The target was a YbaB/EbfC family nucleoid-associated protein from Streptomyces.

Target sequence: MESIESRVAAAMEQLRQTEEAAARAEGDLSAMSETARSRDGSVEATVSAQGRVESIRFLDNRHRAMSGERLSAATMEAVDAAQAAMAQVVMETLRPLTEMADSLSLSVGDEAREAAAADWDRMFAPLRETAARGRDQQAGRGSRLRDELHEGE

Starting binder sequence: RRRREAERELEEAEEEAENGEGMSLRERARNVFAAQTLRFALRFYEMADEYGNDEVDELAEVQKERLDAAFRRLLRVLPP

Co-folded model of the target and the binder:
């Protein structure tokens, strides 16, 4: 049987590691931006992890030959693509915290581990939706006859 | 006594996480982070009960606050 001092030290180390993972994710997300272009290459958008559109750039003066309607569509296409790319990067940035949750759960039992893993998976659902919507917008036709969501996978 | 209260709070936090359909990322993350903080605190409360050591209970409160603060900072920078 481990001493109480040893068990407390182990728990304190897991806390320190979790704090570090959270702080690293915070720092990364705070500085993070993703850039993407419209399909025709005419517009470039940059977004932050917080969802703010940071810039719109019109490339190679192509906008001068475009109607307002085309330019607006290209702009939205670039923003949607940047947001989809950002959603992927946000999920990757948060992954170390899920690994900390797995480590913590092993110390408290299988039932707690399963609950924690499910919690993290459900947390990512909005990000997966954002990534999927950007890909559908990039494909250009939008709606199919019905929407399918990949729930629970 | 603190252990039982934390166990009830964790059950509530887990229930909220399960009922997260339609919630934003930030709302879901808040619930998940709260649950993780409680799971961590329960480790200290269980040790305190096993050894009858109220000093470990006090340590648990400090560690819970540290982790909660770190998660709160992360929550601010997540997508809404």
């Amino acid at each position: 049987m481990e001493s109480i001092e040893s068990r407390v030290a182990a728990a304190m180390e897991q806390l320190r590691q979790t704090e570090e993972a959270a702080a690293r994710a915070e720092g990364d997300l705070s500085a993070m931006s993703e850039t993407a272009r419209s399909r025709d290459g005419s517009v470039e958008a940059t977004v932050s992890a917080q969802g703010r559109v940071e810039s719109i750039r019109f490339l190679d003066n192509r906008h001068r030959a475009m109607s307002g309607e085309r330019l607006s569509a290209a702009t939205m296409e670039a923003v949607d693509a940047a947001q989809a790319a950002m959603a992927q990067v946000v999920m990757e940035t948060l992954r170390p915290l899920t690994e900390m949750a797995d480590s913590l759960s092993l110390s408290v039992g299988d039932e707690a581990r399963e609950a924690a893993a499910a919690d993290w998976d459900r947390m990512f659902a909005p990000l997966r939706e954002t990534a999927a919507r950007g890909r559908d917008q990039q494909a250009g036709r939008g709606s199919r006859l019905r929407d399918e969501l990949h729930e629970g996978e | 006594r603190r252990r039982r209260e934390a166990e009830r709070e964790l059950e509530e936090a887990e229930e909220e996480a399960e009922n997260g359909e339609g919630m934003s990322l930030r709302e879901r993350a808040r619930n998940v982070f709260a649950a993780q903080t409680l799971r961590f605190a329960l480790r200290f409360y269980e040790m305190a009960d096993e050894y009858g050591n109220d000093e470990v209970d006090e340590l648990a409160e400090v560690q819970k606050e540290r982790l909660d603060a770190a998660f709160r900072r992360l929550l601010r920078v997540l997508p809404p």

All structures and binding outcomes here were predictions, and none was checked by experiment.

## Mutant 1

The binder swaps A29F, Q63L, L67T and P79I were computed to be strongly unfavorable. In the parent sequence, Ala29 had rested against target Met123, Gln63 against Met12 and Leu15, Leu67 against Thr18, and Pro79 against Ala49 and Val90. The mutant could not be placed reliably on the target, so its contacts offered no explanation.

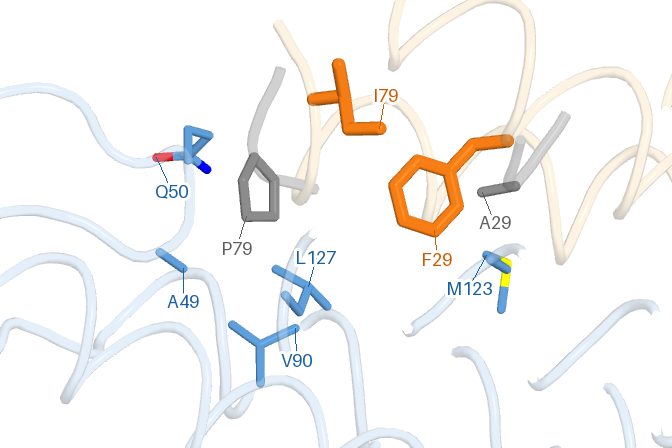
A29F and P79I near target Ala49, Val90 and Met123, with old side chains in gray, new ones in orange and target residues in blue. In every panel, a dashed line is a polar contact in that particular model; the text counts only contacts that most of the models share.

## Mutant 2

With R28Q, V32I, R43I and Q63M, predicted affinity was essentially unchanged. On binder helix 2, Gln28 lost the arginine's hydrogen bond to the target Arg122 backbone, and Ile43 gave up those to target Gln14 and Ser107. Ile32 and Met63 kept their predecessors' partners. Neither arginine appeared essential.

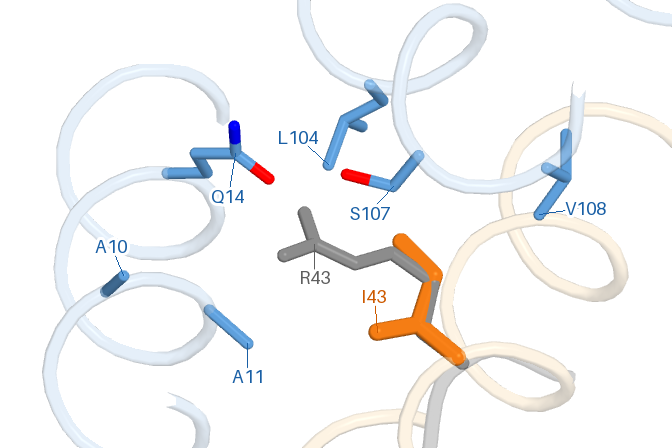
R43I beside target Gln14, Leu104, Ser107 and Val108.

## Mutant 3

The mutant carrying A29T, F33N and V56A was predicted to bind worse than the parent sequence. Thr29 still met target Met123, but the small, polar Asn33 only grazed Trp120, where the phenylalanine had packed. On binder helix 3, Ala56 no longer reached target Ile4. Reduced hydrophobic contact at both sites was a plausible cause.

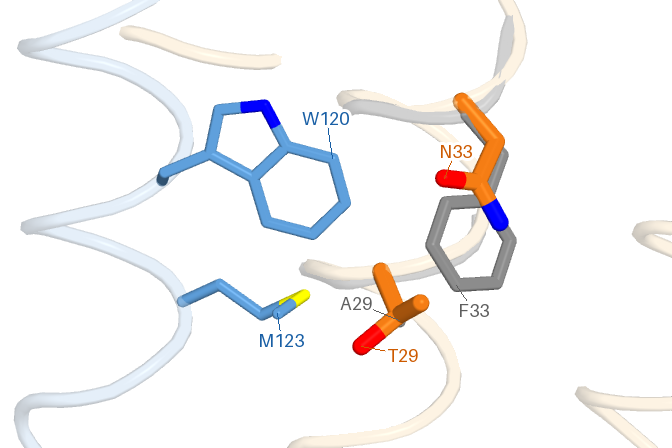
A29T and F33N beside target Trp120 and Met123.

## Mutant 4

L25F, R43Q, E46D and Q63A together increased predicted affinity, and this mutant became the parent sequence. Leu25, on binder helix 2, had touched target Met123 and Leu127. The broader phenylalanine ring kept both and added Leu94, Phe124 and Pro126.

Gln43 made only light contact, Ala63 kept target Leu15 but lost Met12, and position 46 had no stable partner before or after. Fuller coverage of the nonpolar patch by Phe25 was the likeliest source of the gain, although that swap was not tested alone.

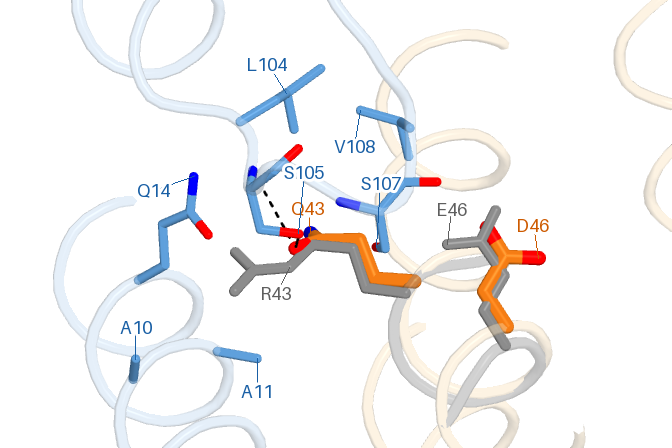
R43Q and E46D near target Gln14, Leu104, Ser107 and Val108.

## Mutant 5

By the score, the combination of F25I, R28V and F33V was inferior to the new parent sequence. Ile25 met only target Ala87 and Leu127. Val28 lost the hydrogen bond to the target Arg122 backbone, and Val33 left Trp120 for a faint contact with Leu97. These compact, branched side chains probably covered the hydrophobic surface less well than the two rings had.

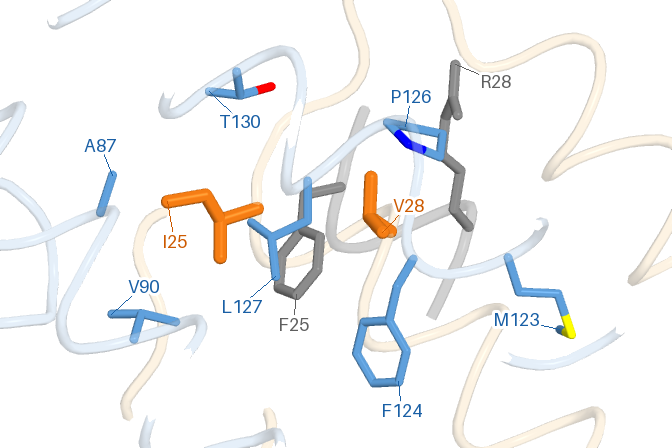
F25I and R28V near target Ala87, Met123, Pro126 and Leu127.

## Mutant 6

F25Y, F33L and R73M were computed to be neutral overall. Tyr25 retained target Met123, Pro126 and Leu127, losing Leu94 and Phe124 but hydrogen bonding to the Met123 backbone. Leu33 still packed against target Trp120, suggesting that an aliphatic side chain could serve there. Met73 gave up the salt bridge to target Glu26 with no evident net cost.

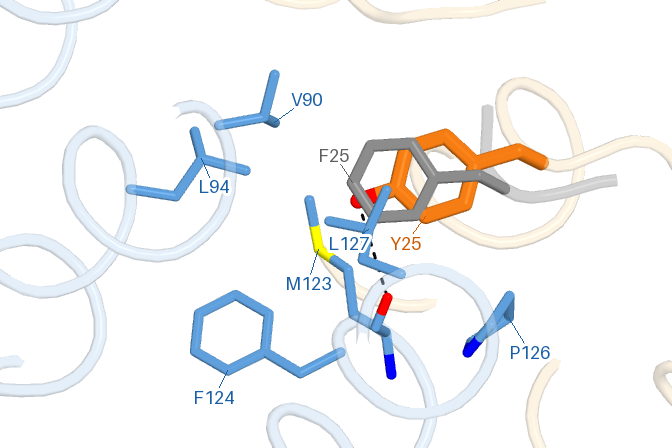
F25Y among target Leu94, Met123, Phe124, Pro126 and Leu127.

## Mutant 7

Predicted affinity held steady after R28D, R39K, Q43T and N53M. Asp28 kept only light contact around target Met123, and Thr43 had no lasting partner. Lys39 preserved the salt bridge to target Asp119, as its positive charge allowed, while Met53 in the binder loop stayed against target Ile4. Positions 28 and 43 again looked tolerant.

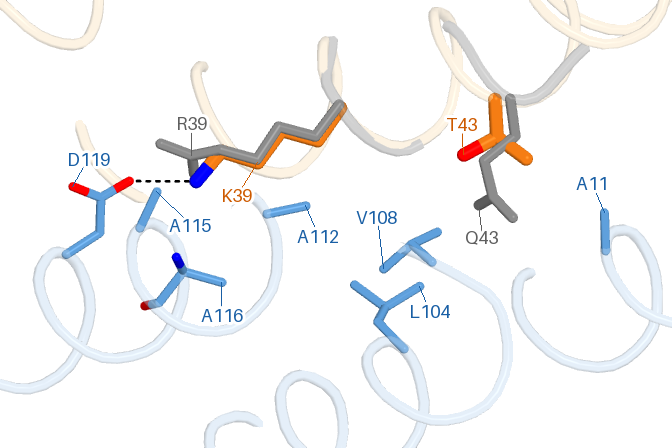
R39K and Q43T near target Leu104, Ala116 and Asp119.

## Mutant 8

The swaps E14A, E18D and L78F gave a mutant predicted to bind about as well as the parent sequence. On binder helix 1, Ala14 lost a marginal contact and Asp18 formed a salt bridge with target Arg122. Phe78, in the binder's tail, added target Leu29 and Val90 to the existing Leu94 contact. Losses elsewhere, including that between binder Phe25 and target Phe124, may have offset these additions.

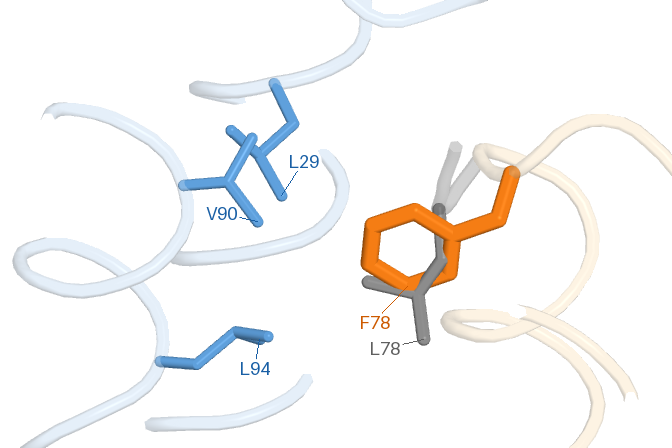
L78F against target Leu29, Val90 and Leu94.

## Mutant 9

E18N, F25Y and F71L decreased predicted affinity. The binder shifted on the target, and Tyr25 left the Met123 patch for Val90, Met91 and Leu94, hydrogen bonding to the Ala87 backbone. Asn18 made no stable contact, and Leu71 lost the phenylalanine's contact with target Ala22. Since Tyr25 had been tolerated in mutant 6, the smaller residue at 71 or the combination was more suspect.

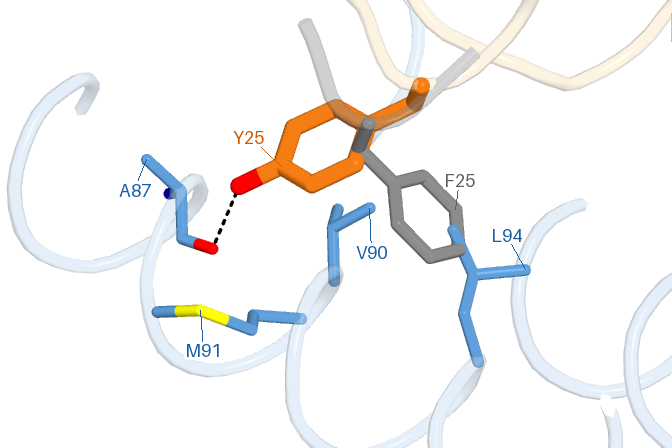
F25Y near target Ala87, Val90, Met91 and Leu94, with the old binder laid onto the new pose.

## Mutant 10

The R4E, E18R and A34R mutant was superior by the score and replaced the parent sequence. Binder positions 4 and 34 had no steady target partner before or after. Arg18 brushed target Asp119 as well as Arg122, which the glutamate had also skimmed, and binder Phe40 gained target Thr18. These small changes did not explain the improvement. An effect on overall charge or on the binder's own helices was possible.

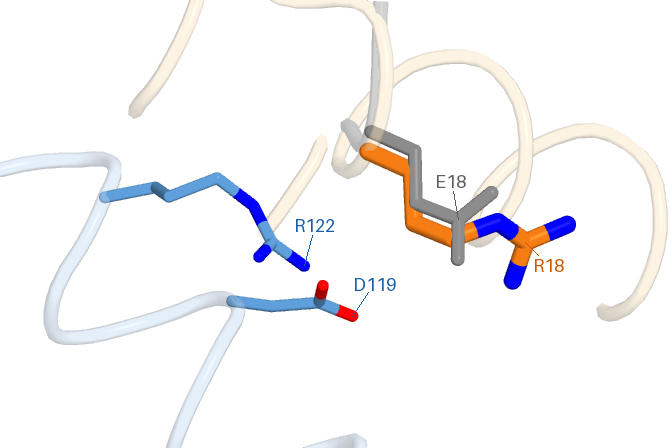
E18R beside target Asp119 and Arg122.

## Mutant 11

Predicted affinity fell sharply with F25V, Q43L and L74Y. Val25 lost the whole patch that the ring had covered and touched only target Val90. Leu43 kept target Leu104. On binder helix 3, Tyr74 lost target Ala22 but reached Leu29 and hydrogen bonded to Thr93. That bond evidently could not compensate, perhaps because so much hydrophobic packing had disappeared at 25.

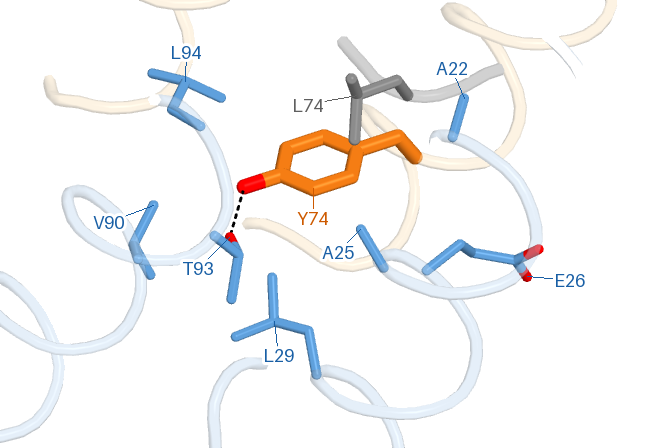
L74Y among target Ala22, Ala25, Glu26, Leu29, Thr93 and Leu94.

## Mutant 12

A17K, A63V, R66F and L67T were computed to be unfavorable as a set. Lys17 gained a salt bridge to target Asp119, and Val63 stayed on Leu15. Phe66 kept the arginine's neighbors but could not pair with the charge of target Glu19, while the shorter Thr67 lost Thr18 and scarcely reached Leu15. The weakened contacts along binder helix 3 probably outweighed the new salt bridge.

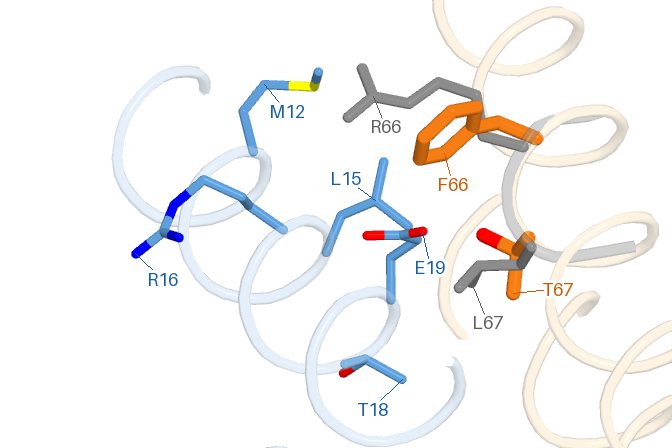
R66F and L67T facing target Leu15, Thr18 and Glu19.

## Mutant 13

A mutant with F25Q, F33Y, F44M and A63P was predicted to bind worse. The polar Gln25 hydrogen bonded to the target Met123 backbone but packed only against Leu127. Tyr33 kept target Trp120 and added Met123, whereas Met44 loosened the contact with Ala11 and Met12. Pro63 traded target Leu15 for Met12 and may have strained binder helix 3, since proline lacks a backbone hydrogen bond donor.

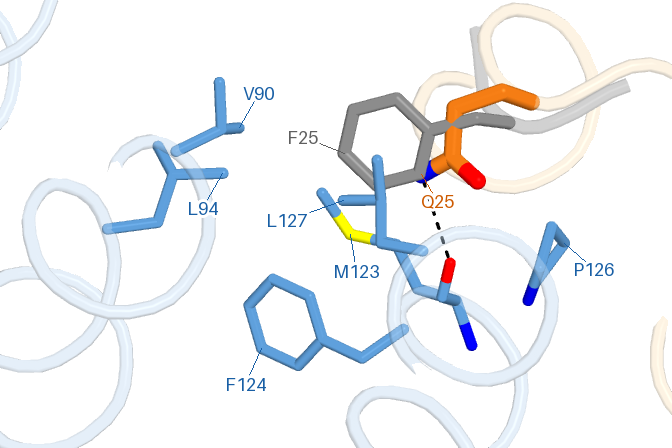
F25Q near target Leu94, Met123, Phe124 and Leu127.

## Mutant 14

F25M, F44M and L74A proved inferior by the score. Met25 held target Met123, Phe124 and Leu127 but missed Leu94 and Pro126. Met44 hardly reached target Met12, and Ala74 kept only faint contacts where leucine had fitted among Ala22, Ala25, Glu26 and Leu94. All three new residues were nonpolar, suggesting that size and shape mattered as well as hydrophobicity.

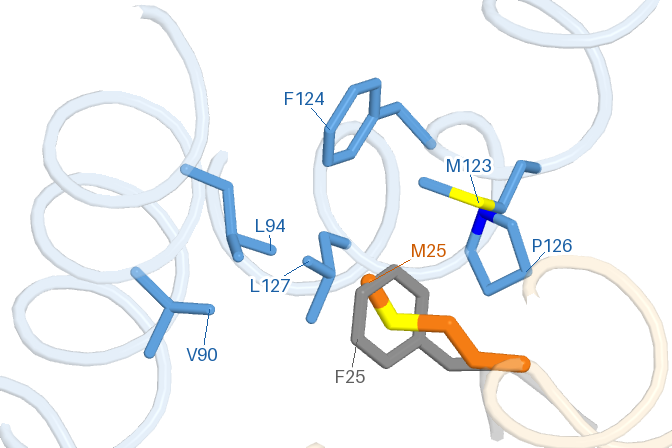
F25M near target Leu94, Met123, Phe124, Pro126 and Leu127.

## Mutant 15

With F71M, L74F and L78F, the binder was predicted to bind much worse. Neither Met71 nor Phe74 kept the former contact with target Ala22, and Phe78 moved from Leu94 to Leu29. L78F had been tolerated in mutant 8, which pointed to the other two swaps or to crowding between the new rings, a helical turn apart.

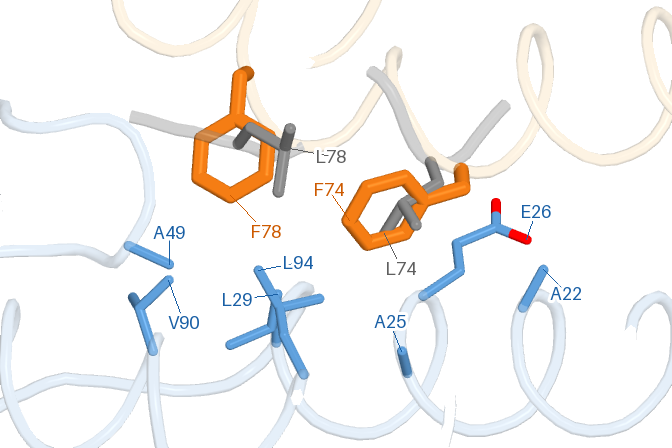
L74F and L78F near target Ala22, Ala25, Glu26, Leu29 and Leu94.

## Mutant 16

The swaps E14I, M47E and F71M lowered predicted affinity. Ile14 remained marginal beside target Asp119. Glu47 lost the methionine's contact with target Val8, touched Ile4 and formed a salt bridge with Arg7, but binder Glu50 lost its own bridge to that arginine. Met71 exchanged target Ala22 for Leu97. The added charge thus seemed only to replace an existing pair, while the ring at 71 was lost.

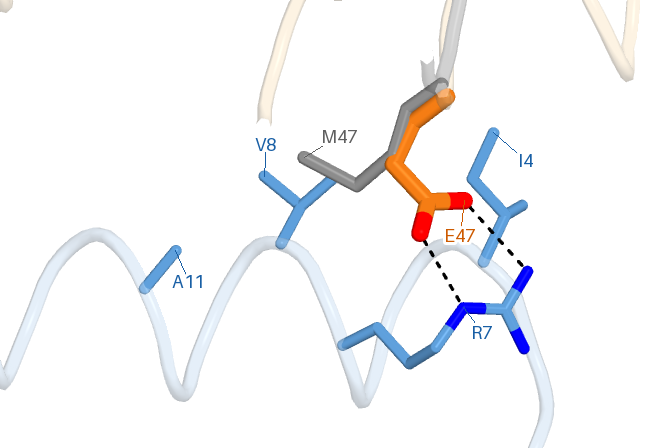
M47E beside target Ile4, Arg7 and Val8.

## Mutant 17

L67F, R73A and L74I were together computed to be unfavorable. Phe67 added target Leu104 to Leu15 and Thr18, and Ala73 lost the Glu26 salt bridge. Ile74 kept target Ala22 and gained Leu97, but let go of Ala25, Glu26 and Leu94. Because the bridge had been dispensable in mutant 6, the altered packing at 74 or 67 was the likelier cause.

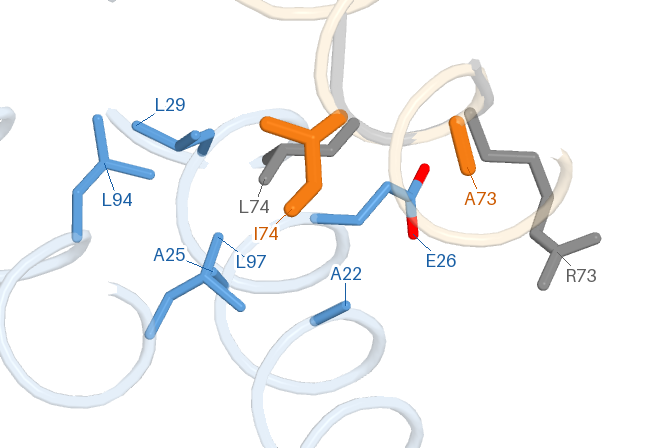
L74I and R73A near target Ala22, Ala25, Glu26, Leu94 and Leu97.

## Mutant 18

The F44P, M47I, L67H and V77K mutant was level with the parent sequence by the score. Pro44 lost target Ala11 and Met12, and His67 kept only Leu15. Ile47 added target Ile4, while Lys77 added Leu29 and preserved the backbone hydrogen bond to Gln50. New contacts from binder Gln43 and Leu59 to target Ala11 and Met12 may have compensated, though tolerance of a proline within helix 2 was surprising.

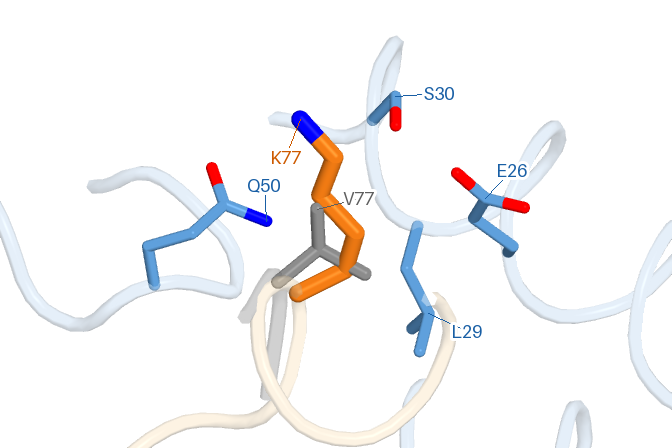
V77K near target Glu26, Leu29, Ser30 and Gln50.

## Mutant 19

A17F, Q36H and F40V left predicted affinity about where it was. Phe17 added target Arg122 to its Asp119 contact, and His36 added Leu104 to Ala101 and Trp120. Val40 lost the ring's contacts with target Gln14, Leu15 and Thr18 and only skimmed Leu104. The gains may have balanced this loss.

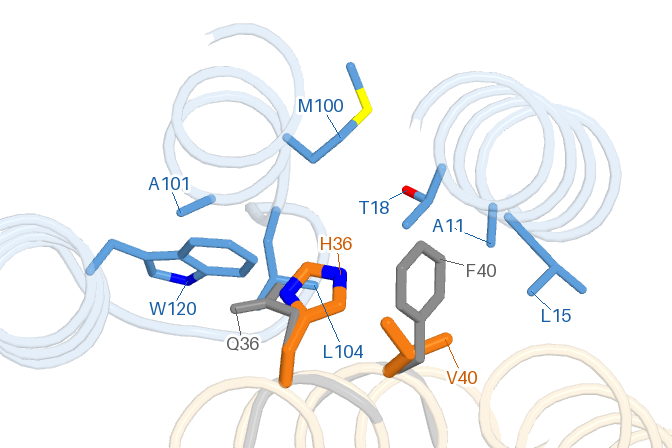
Q36H and F40V near target Leu15, Thr18, Ala101, Leu104 and Trp120.

## The final design and what the target favored

Mutant 10 was the best design overall, with a confidently predicted interface and a far better score than the start. It carried R4E, E18R, L25F, A34R, R43Q, E46D and Q63A.

Final binder sequence: RRREEAERELEEAEEEARNGEGMSFRERARNVFRAQTLRFALQFYDMADEYGNDEVDELAEVAKERLDAAFRRLLRVLPP

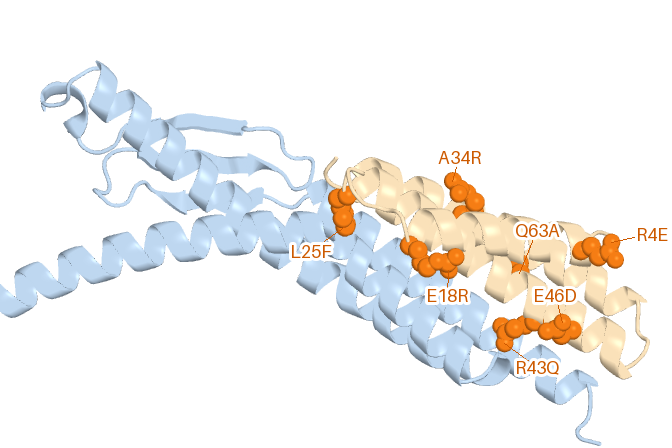
The final complex, with the target in pale blue, the binder in pale orange and side chains that differ from the start as orange spheres.

The predictions favored a largely hydrophobic interface carried by binder helices 2 and 3, although the swaps always came in groups and individual roles remained inferences. Position 25 did best with an aromatic ring, preferably phenylalanine, over target Leu94, Met123, Phe124, Pro126 and Leu127. Position 33 suited phenylalanine or leucine against target Trp120. On helix 3, the predictions favored Phe71 against target Ala22 and Leu74 among Ala22, Ala25, Glu26 and Leu94. Every mutant that changed either was inferior by the score.

Binder Phe40, Phe44, Met47 and Leu67 lined the target's first helix, but each could be replaced in some combination. Salt bridges from binder Arg39, Glu50, Arg66 and Arg73 met target Asp119, Arg7, Glu19 and Glu26. Those at 39 and 73 appeared dispensable, while those at 50 and 66 were lost in mutants predicted to bind worse. Positions 28 and 43 accepted varied side chains.

The predictions argued against nonaromatic residues at 25 or 71, small ones at 33, larger, smaller or beta-branched replacements for Leu74, and giving up hydrophobic packing for an extra hydrogen bond or salt bridge.